The target is a transcriptional regulator with an XRE-family HTH domain, from Microbacteriaceae.

Target sequence: MSEKDRLMDDASQATASTRPERLWRHLVGEQLRGIRTERGETLRDVAARAAVSPQYLSEIERGHKEPSSEILAALGESLDTTLLDLTNGVADRLRSATASRGEFTLAA

Starting nanobody, numbered sequentially along the chain: QVQLQESGGGLVQAGGSLRLSCAASGSSISSYAAGWYRQAPGKQRELVAAINPRGFTNYANSVKGRFTISRDNAANTVYLQMNSLKPEDTAVYYCNVIRPSSGGRTEEYWGQGTQVTVSS

Structure prediction before any mutation:
Amino acid sequence: MSEKDRLMDDASQATASTRPERLWRHLVGEQLRGIRTERGETLRDVAARAAVSPQYLSEIERGHKEPSSEILAALGESLDTTLLDLTNGVADRLRSATASRGEFTLAA
Amino acid sequence: QVQLQESGGGLVQAGGSLRLSCAASGSSISSYAAGWYRQAPGKQRELVAAINPRGFTNYANSVKGRFTISRDNAANTVYLQMNSLKPEDTAVYYCNVIRPSSGGRTEEYWGQGTQVTVSS
């Protein structure tokens, strides 16, 4: 294993929690939780309507699981929203997070 | 606007089968998630099985592999096939349908329930 490969492996592990794909999964969860809490609903009720377990929904909301597009659509229906509005909300969160990182980088 | 009527309950010996039906009237339930709940004496009502408008299903661990929820939108009816019944399945079984609505509210309708008794 080359020195370069080892250094890239180490750097990859050190930054895994900040990678764009982990950020996306976290922001999807935040969007879903945000809509659910704004509606004043429990995990149990939302999960029942989407026909998923409350534990699975909790894992999705915390960014520990990434739902398929079919599961995401079902969760959207359970929350009285569209897949389009869900993805727009996630995109808005991503733009804010990316702008903040770019702003810090430029200002520093 | 939606009225639900459960049927198919009764007395059955352990190991037997029953099929519960939940017939809806008033409006179509095709856009609603549907569920079967049960309540034994002295216990809280618990979700047994759920089916969403897309046909996804979820089951309580205690009934997985034995119970099957299904829906027939043309008949405006939800079913629960209960196989390999055990005495601990004895309860009143309730059907509900639920759909979110505007303003953070939900539309929810319940049937009156049907008794299922499993003798040992």
């Amino acid at each position: 294993m080359s020195e370069k490969d080892r250094l890239m492996d180490d750097a990859s592990q050190a930054t895994a929690s900040t990678r764009p794909e982990r950020l996306w999964r976290h922001l999807v969860g935040e969007q879903l939780r945000g809509i659910r809490t704004e509606r004043g609903e429990t995990l149990r009720d939302v999960a029942a309507r989407a026909a998923v377990s409350p534990q699975y929904l909790s894992e999705i909301e915390r960014g520990h699981k990434e739902p398929s597009s079919e599961i995401l659509a079902a969760l959207g229906e359970s929350l009285d929203t569209t897949l389009l509005d869900l993805t727009n909300g996630v995109a808005d969160r991503l733009r804010s997070a990316t702008a903040s990182r770019g702003e810090f980088t430029l200002a520093a | 606007q939606v009225q639900l009527q459960e049927s198919g309950g009764g007395l059955v010996q352990a190991g037997g089968s029953l099929r519960l039906s939940c017939a809806a009237s008033g409006s179509s339930i095709s856009s609603y998630a549907a569920g079967w709940y049960r309540q034994a004496p002295g216990k809280q009502r618990e979700l047994v099985a759920a089916i969403n408008p897309r046909g996804f299903t979820n089951y309580a661990n205690s009934v997985k592999g034995r119970f099957t929820i299904s829906r027939d939108n043309a008949a405006n009816t939800v079913y629960l096939q209960m196989n390999s019944l055990k005495p601990e399945d004895t309860a009143v079984y309730y059907c509900n349908v639920i759909r979110p609505s505007s303003g953070g509210r939900t539309e929810e309708y319940w049937g009156q329930g049907t008794q299922v008794t499993v003798s040992s």

Every structure and effect described here comes from a computer model's assessment of the interface, and none is measured.

Does the nanobody gain or lose predicted affinity with N52F and N58Y?

Prediction: It loses a great deal against the starting design, our first reference. In the binder's CDR2 loop, Asn52 hydrogen-bonds to the backbone of target Ala50, and Asn58 rests against target Ala51 and Val52. The mutant cannot be placed reliably. Two aromatic rings may be too bulky here, though either change could be responsible.

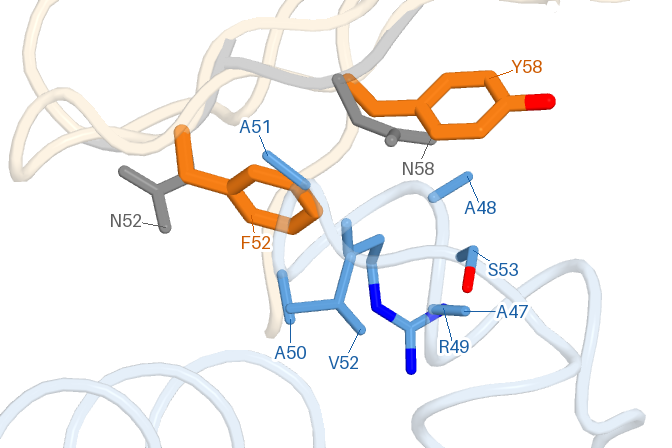
N52F and N58Y overlaid on the reference pose near target Ala50, Ala51 and Val52, with old side chains gray, new ones orange and target residues blue. These views use one predicted model apiece and draw its polar contacts as dashes; some don't hold up in repeat predictions, and the text doesn't count them.

Is modelled binding stronger or weaker with A33K?

Prediction: Much weaker. Binder Ala33, in CDR1, lies against target Arg49, and with lysine there no convincing complex forms. A long, positive side chain probably both crowds and repels the arginine.

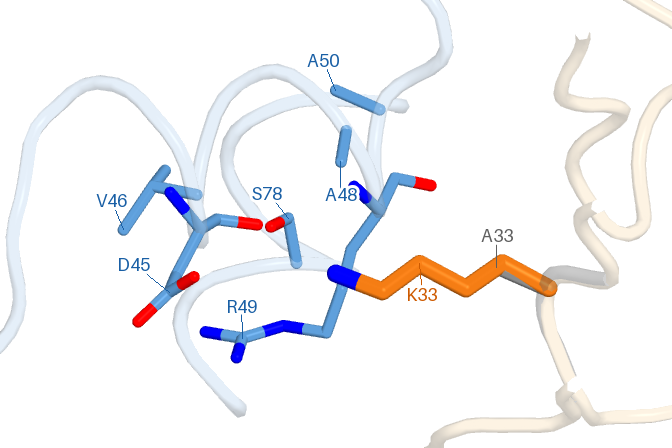
A33K overlaid on the reference pose, beside target Asp45, Ala48 and Arg49.

What would you expect for binding from R54Y with R105S?

Prediction: A steep decline. Binder Arg54 forms a salt bridge with target Glu77, while the backbone of binder Arg105 hydrogen-bonds to target Arg39. The mutant's placement is uncertain. Tyrosine cannot replace the charge pairing, which makes R54Y a plausible but unproven cause.

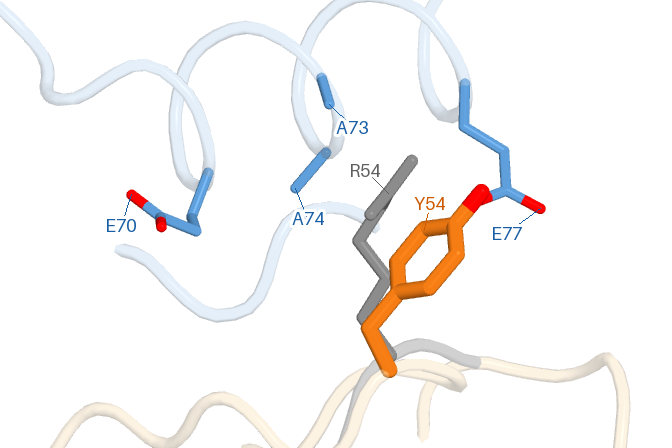
R54Y with target Glu70, Ala74 and Glu77.

How do N58D and G104M affect computed binding strength?

Prediction: It drops sharply. Binder Asn58 sits against target Ala51 and Val52, and binder Gly104 only grazes target Arg39. No clear binding mode survives. A charge may be unwelcome on that nonpolar patch, or the CDR3 loop may need glycine's flexibility.

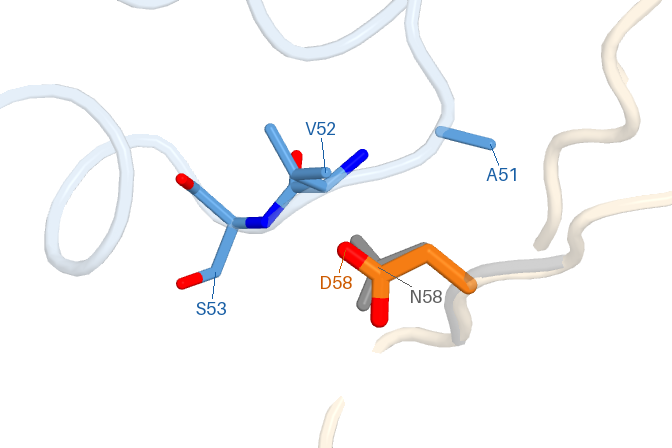
N58D overlaid on the reference pose, near target Ala51, Val52 and Ser53.

Does N52T improve or worsen predicted binding?

Prediction: It worsens it greatly. Binder Asn52 fits against target Ala50 and Ala51 and bonds to the backbone there, whereas the threonine mutant finds no dependable position. Threonine is also small and polar, but its shorter, branched shape may not suit this spot.

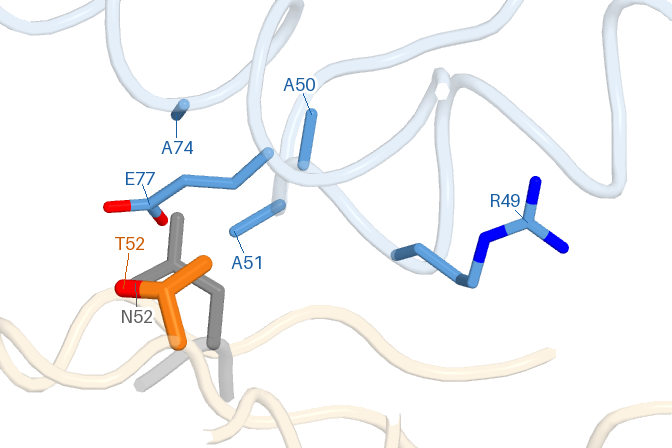
N52T among target Arg49, Ala50, Ala51 and Ala74.

Is affinity expected to rise or fall with F56R and N58Q?

Prediction: It falls a long way. Binder Phe56 lies across a target helix at Glu70, Ile71 and Ala74, with binder Asn58 on the neighbouring target loop. The mutant does not dock convincingly. Arginine may be a poor substitute for the flat ring, or glutamine too long for position 58.

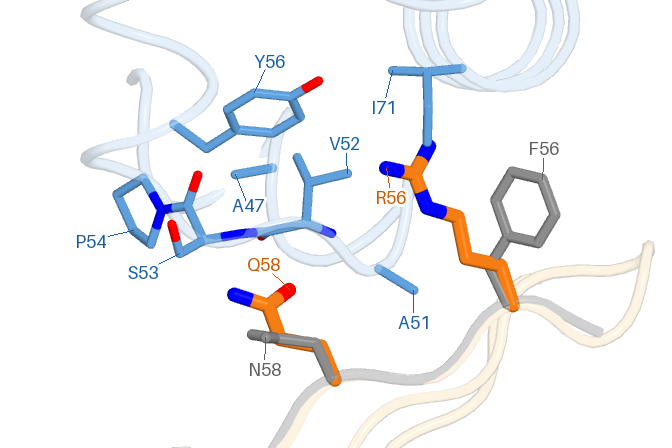
F56R and N58Q overlaid on the reference pose, near target Ala51, Val52 and Ile71.

Stronger or weaker: which describes predicted binding with N52Y?

Prediction: Far weaker. Binder Asn52 approaches the backbone of target Ala50 closely enough to hydrogen-bond, and tyrosine leaves no trustworthy complex. Since threonine also fails, the position seems to need asparagine's particular shape and polarity.

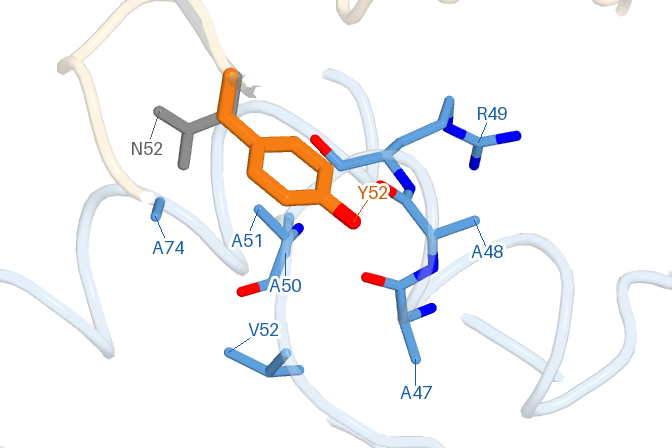
N52Y overlaid on the reference pose, beside target Arg49, Ala50 and Ala51.

If you tried P100R and G103V, what would you anticipate?

Prediction: An improvement, and this mutant becomes the reference. Binder Pro100 rests on target Ser78 and Asp80. Arg100 instead forms salt bridges with target Glu41 and Asp80 and lies against target Arg49. Those bridges plausibly outweigh repulsion from target Arg39 and Arg49. Binder Val103, like the glycine, has no lasting contact, though it could influence loop shape.

Elsewhere, binder Asn58 gains a hydrogen bond to the backbone of target Ala51, binder Thr106 gains one to target Asp45, and binder Ile98 reaches target Ala48. Binder Asn52 loses its hydrogen bond and close packing.

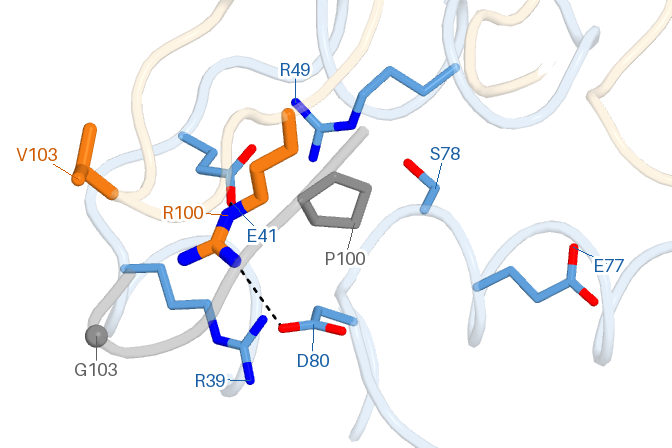
P100R and G103V with target Arg39, Glu41, Arg49 and Asp80.

What do R99Y and E108Q do to modelled binding strength?

Prediction: It decreases greatly. Binder Arg99 only brushes target Arg49, but binder Glu108 forms a salt bridge with target Arg44, despite the nearby target Asp45. The mutant has no well-defined docking. Losing that bridge is a likely cause, though the two changes cannot be separated.

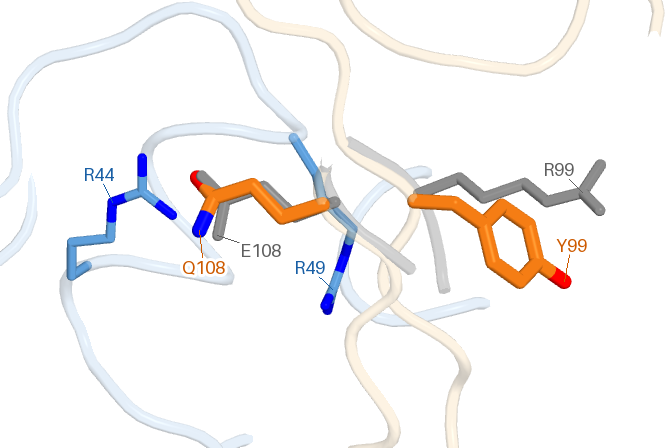
R99Y and E108Q overlaid on the reference pose, with target Arg44 and Arg49.

Do A33W and N96Y help or hurt predicted binding?

Prediction: They hurt it badly. Binder Ala33 sits against target Arg49, and binder Asn96 lightly touches target Arg44. With two large rings added, the complex becomes uncertain. Crowding would fit the A33K result, although Tyr96 may contribute.

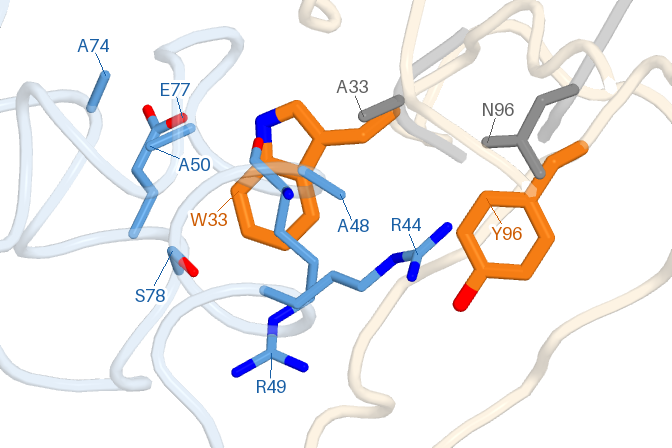
A33W and N96Y near target Arg44, Ala48 and Arg49.

Does the T106S mutant gain or lose computed affinity?

Prediction: It gains, and becomes the reference. Binder Thr106 touches and hydrogen-bonds to target Asp45, whereas Ser106 bonds to both Asp45 and Arg49 of the target. Dropping the methyl group may let the hydroxyl reach both partners. Binder Arg100 trades its salt bridge with target Asp80 for simple packing, and binder Val103 now meets target Arg39.

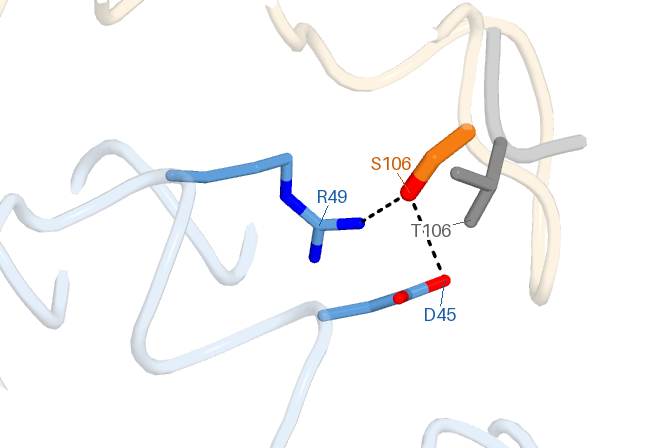
T106S with target Asp45 and Arg49.

Does R105Y make predicted binding stronger or weaker?

Prediction: Weaker. Binder Arg105 now only skims target Arg49, and tyrosine finds no consistent partner. Binder Val103 also loses its contact with target Arg39, so the effect may be indirect, through the shape of CDR3.

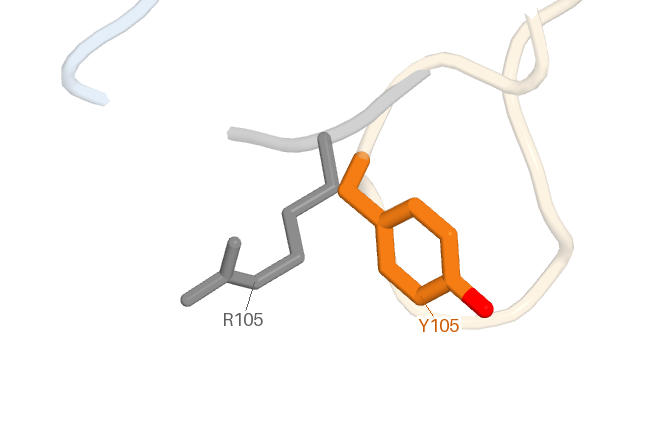
R105Y, with no target residue near enough to draw.

What outcome would you expect from S106Y?

Prediction: A large decline. Binder Ser106 hydrogen-bonds to target Asp45 and Arg49, while the tyrosine mutant cannot be positioned with confidence. Serine, threonine and tyrosine all carry a hydroxyl, and the smallest does best, which suggests that space is tight.

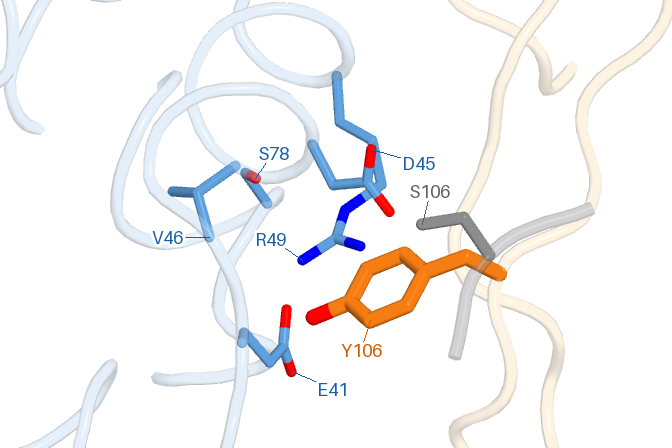
S106Y overlaid on the reference pose, near target Glu41, Asp45 and Arg49.

What is the impact of N58A on computed binding strength?

Prediction: It decreases steeply. In this reference, binder Asn58 makes only glancing contact with target Ala51, Val52 and Ser53, yet alanine leaves no reliable complex. Those light contacts do not explain so large a loss. The amide's ability to bond to the target backbone, seen earlier, may matter.

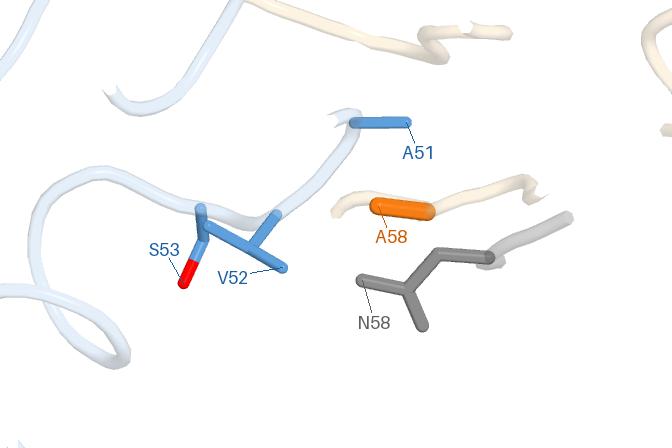
N58A beside target Ala51, Val52 and Ser53.

Is modelled binding improved or worsened by N58Y with R105F?

Prediction: It is greatly worsened. Binder Asn58 lightly touches the target loop around Val52, and binder Arg105 grazes target Arg49. The mutant lacks a credible docking. Each position has already suffered from a single change, so both could contribute.

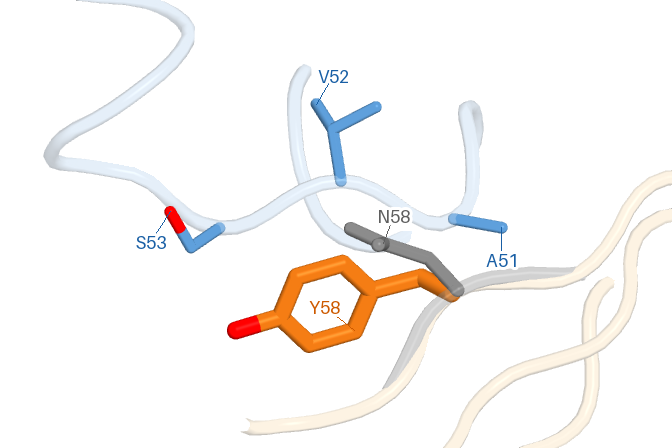
N58Y overlaid on the reference pose, with target Ala51, Val52 and Ser53.

Is predicted affinity gained or lost with R100H and E108Y?

Prediction: Much of it is lost. Binder Arg100 pairs with target Glu41, and binder Glu108 with target Arg44. Neither a mostly neutral histidine nor a tyrosine is likely to preserve those salt bridges, which may be why the mutant has no settled placement.

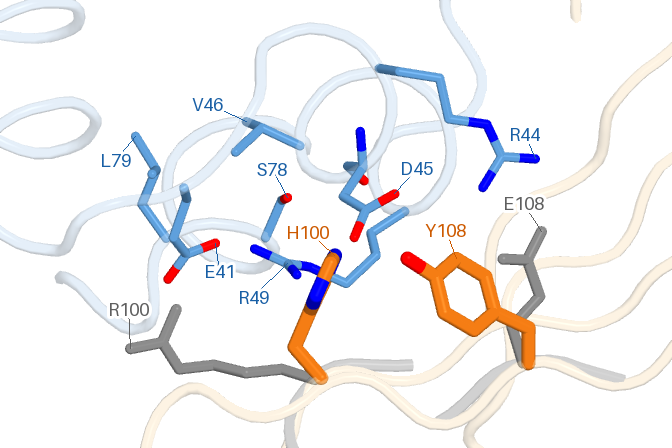
R100H and E108Y overlaid on the reference pose, near target Glu41, Arg44 and Arg49.

On the current reference, is binding expected to be stronger or weaker with N52Y?

Prediction: Far weaker again. Binder Asn52 now just brushes target Arg49, Ala51, Ala74 and Glu77, yet tyrosine still leaves the complex unresolved. The original hydrogen bond is already gone, so fit within this space seems the better explanation.

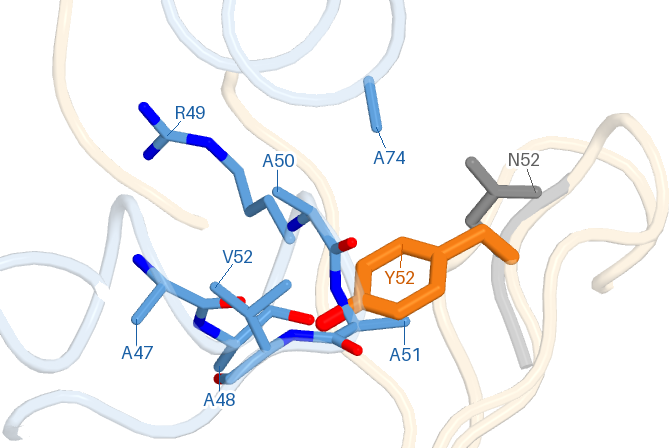
N52Y overlaid on the reference pose, near target Arg49, Ala51 and Ala74.

What would you anticipate from R54I together with I98A?

Prediction: A severe decline. Binder Arg54 pairs with target Glu77, and binder Ile98 nestles against target Asp45, Ala48 and Arg49. No convincing arrangement remains. One change removes a charge and the other strips away packing surface, and either might be enough.

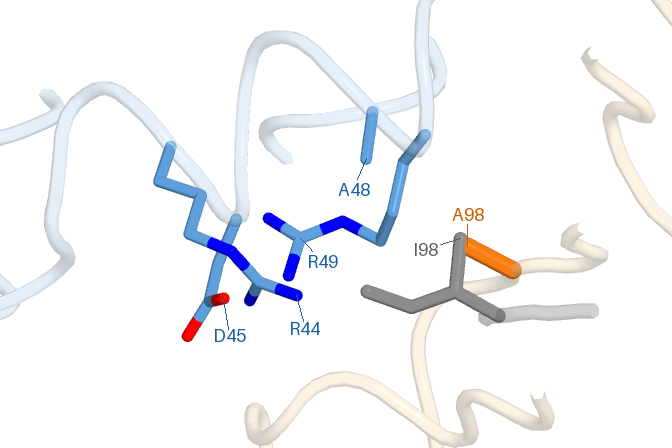
I98A with target Arg44, Asp45, Ala48 and Arg49.

Do A50G and I51M in the binder improve or worsen predicted binding?

Prediction: They improve it, and both are kept. Binder Ala50 presses against target Ala51, which Gly50 scarcely reaches. Binder position 51 only grazes that same residue, before and after. The binder's framework Leu47 gains contact with target Val52, while binder Val103 loses target Arg39. Removing a methyl group may let the target loop settle toward the framework, but neither change is tested alone.

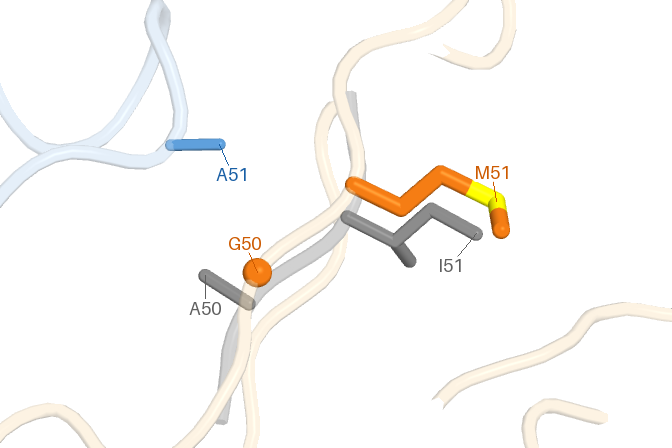
Binder changes A50G and I51M beside target Ala51.

This mutant is the best design overall. It carries A50G, I51M, P100R, G103V and T106S, has a confidently modelled interface, and is predicted to bind far better than the starting nanobody.

Final sequence: QVQLQESGGGLVQAGGSLRLSCAASGSSISSYAAGWYRQAPGKQRELVAGMNPRGFTNYANSVKGRFTISRDNAANTVYLQMNSLKPEDTAVYYCNVIRRSSVGRSEEYWGQGTQVTVSS

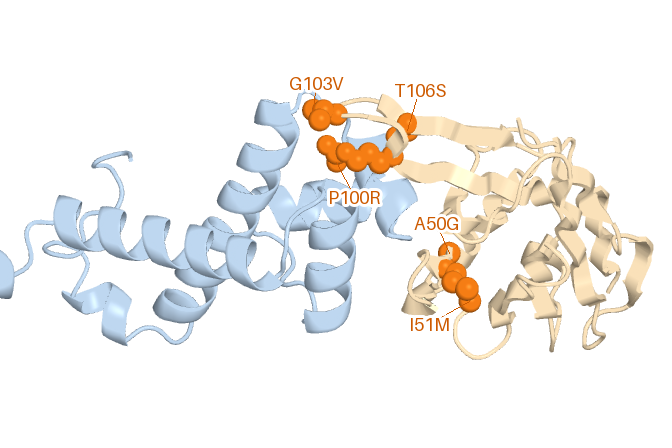
The whole final complex, with the target pale blue, the binder pale orange and side chains that differ from the start as orange spheres.

What does this target want from a binder? The predictions favor matched charges: binder Arg54 with target Glu77, binder Arg100 with target Glu41, and binder Glu108 with target Arg44. In the final complex, Arg100 also hydrogen-bonds to the backbone of target Ser78. Every mutant that removes one of these charges fares far worse, though each carries two changes.

Along the target helix bearing Asp45, Ala48 and Arg49, the predictions favor a small alanine at binder position 33, a hydrophobic isoleucine at 98 and a compact hydroxyl at 106. Binder Phe56 supplies an aromatic face for target Ala51, Glu70 and Ala74. Near the target's Ala51 and Val52 loop, the favored binder has Leu47 for packing, Gly50 together with Met51, and asparagines at 52 and 58, the latter bonding to the backbone of target Ala51 in the final model.

The predictions argue against bulky side chains at binder positions 33, 52 and 106, against replacing either of those asparagines, and against an aromatic ring at 105. Even a residue with only light contacts can be costly to change.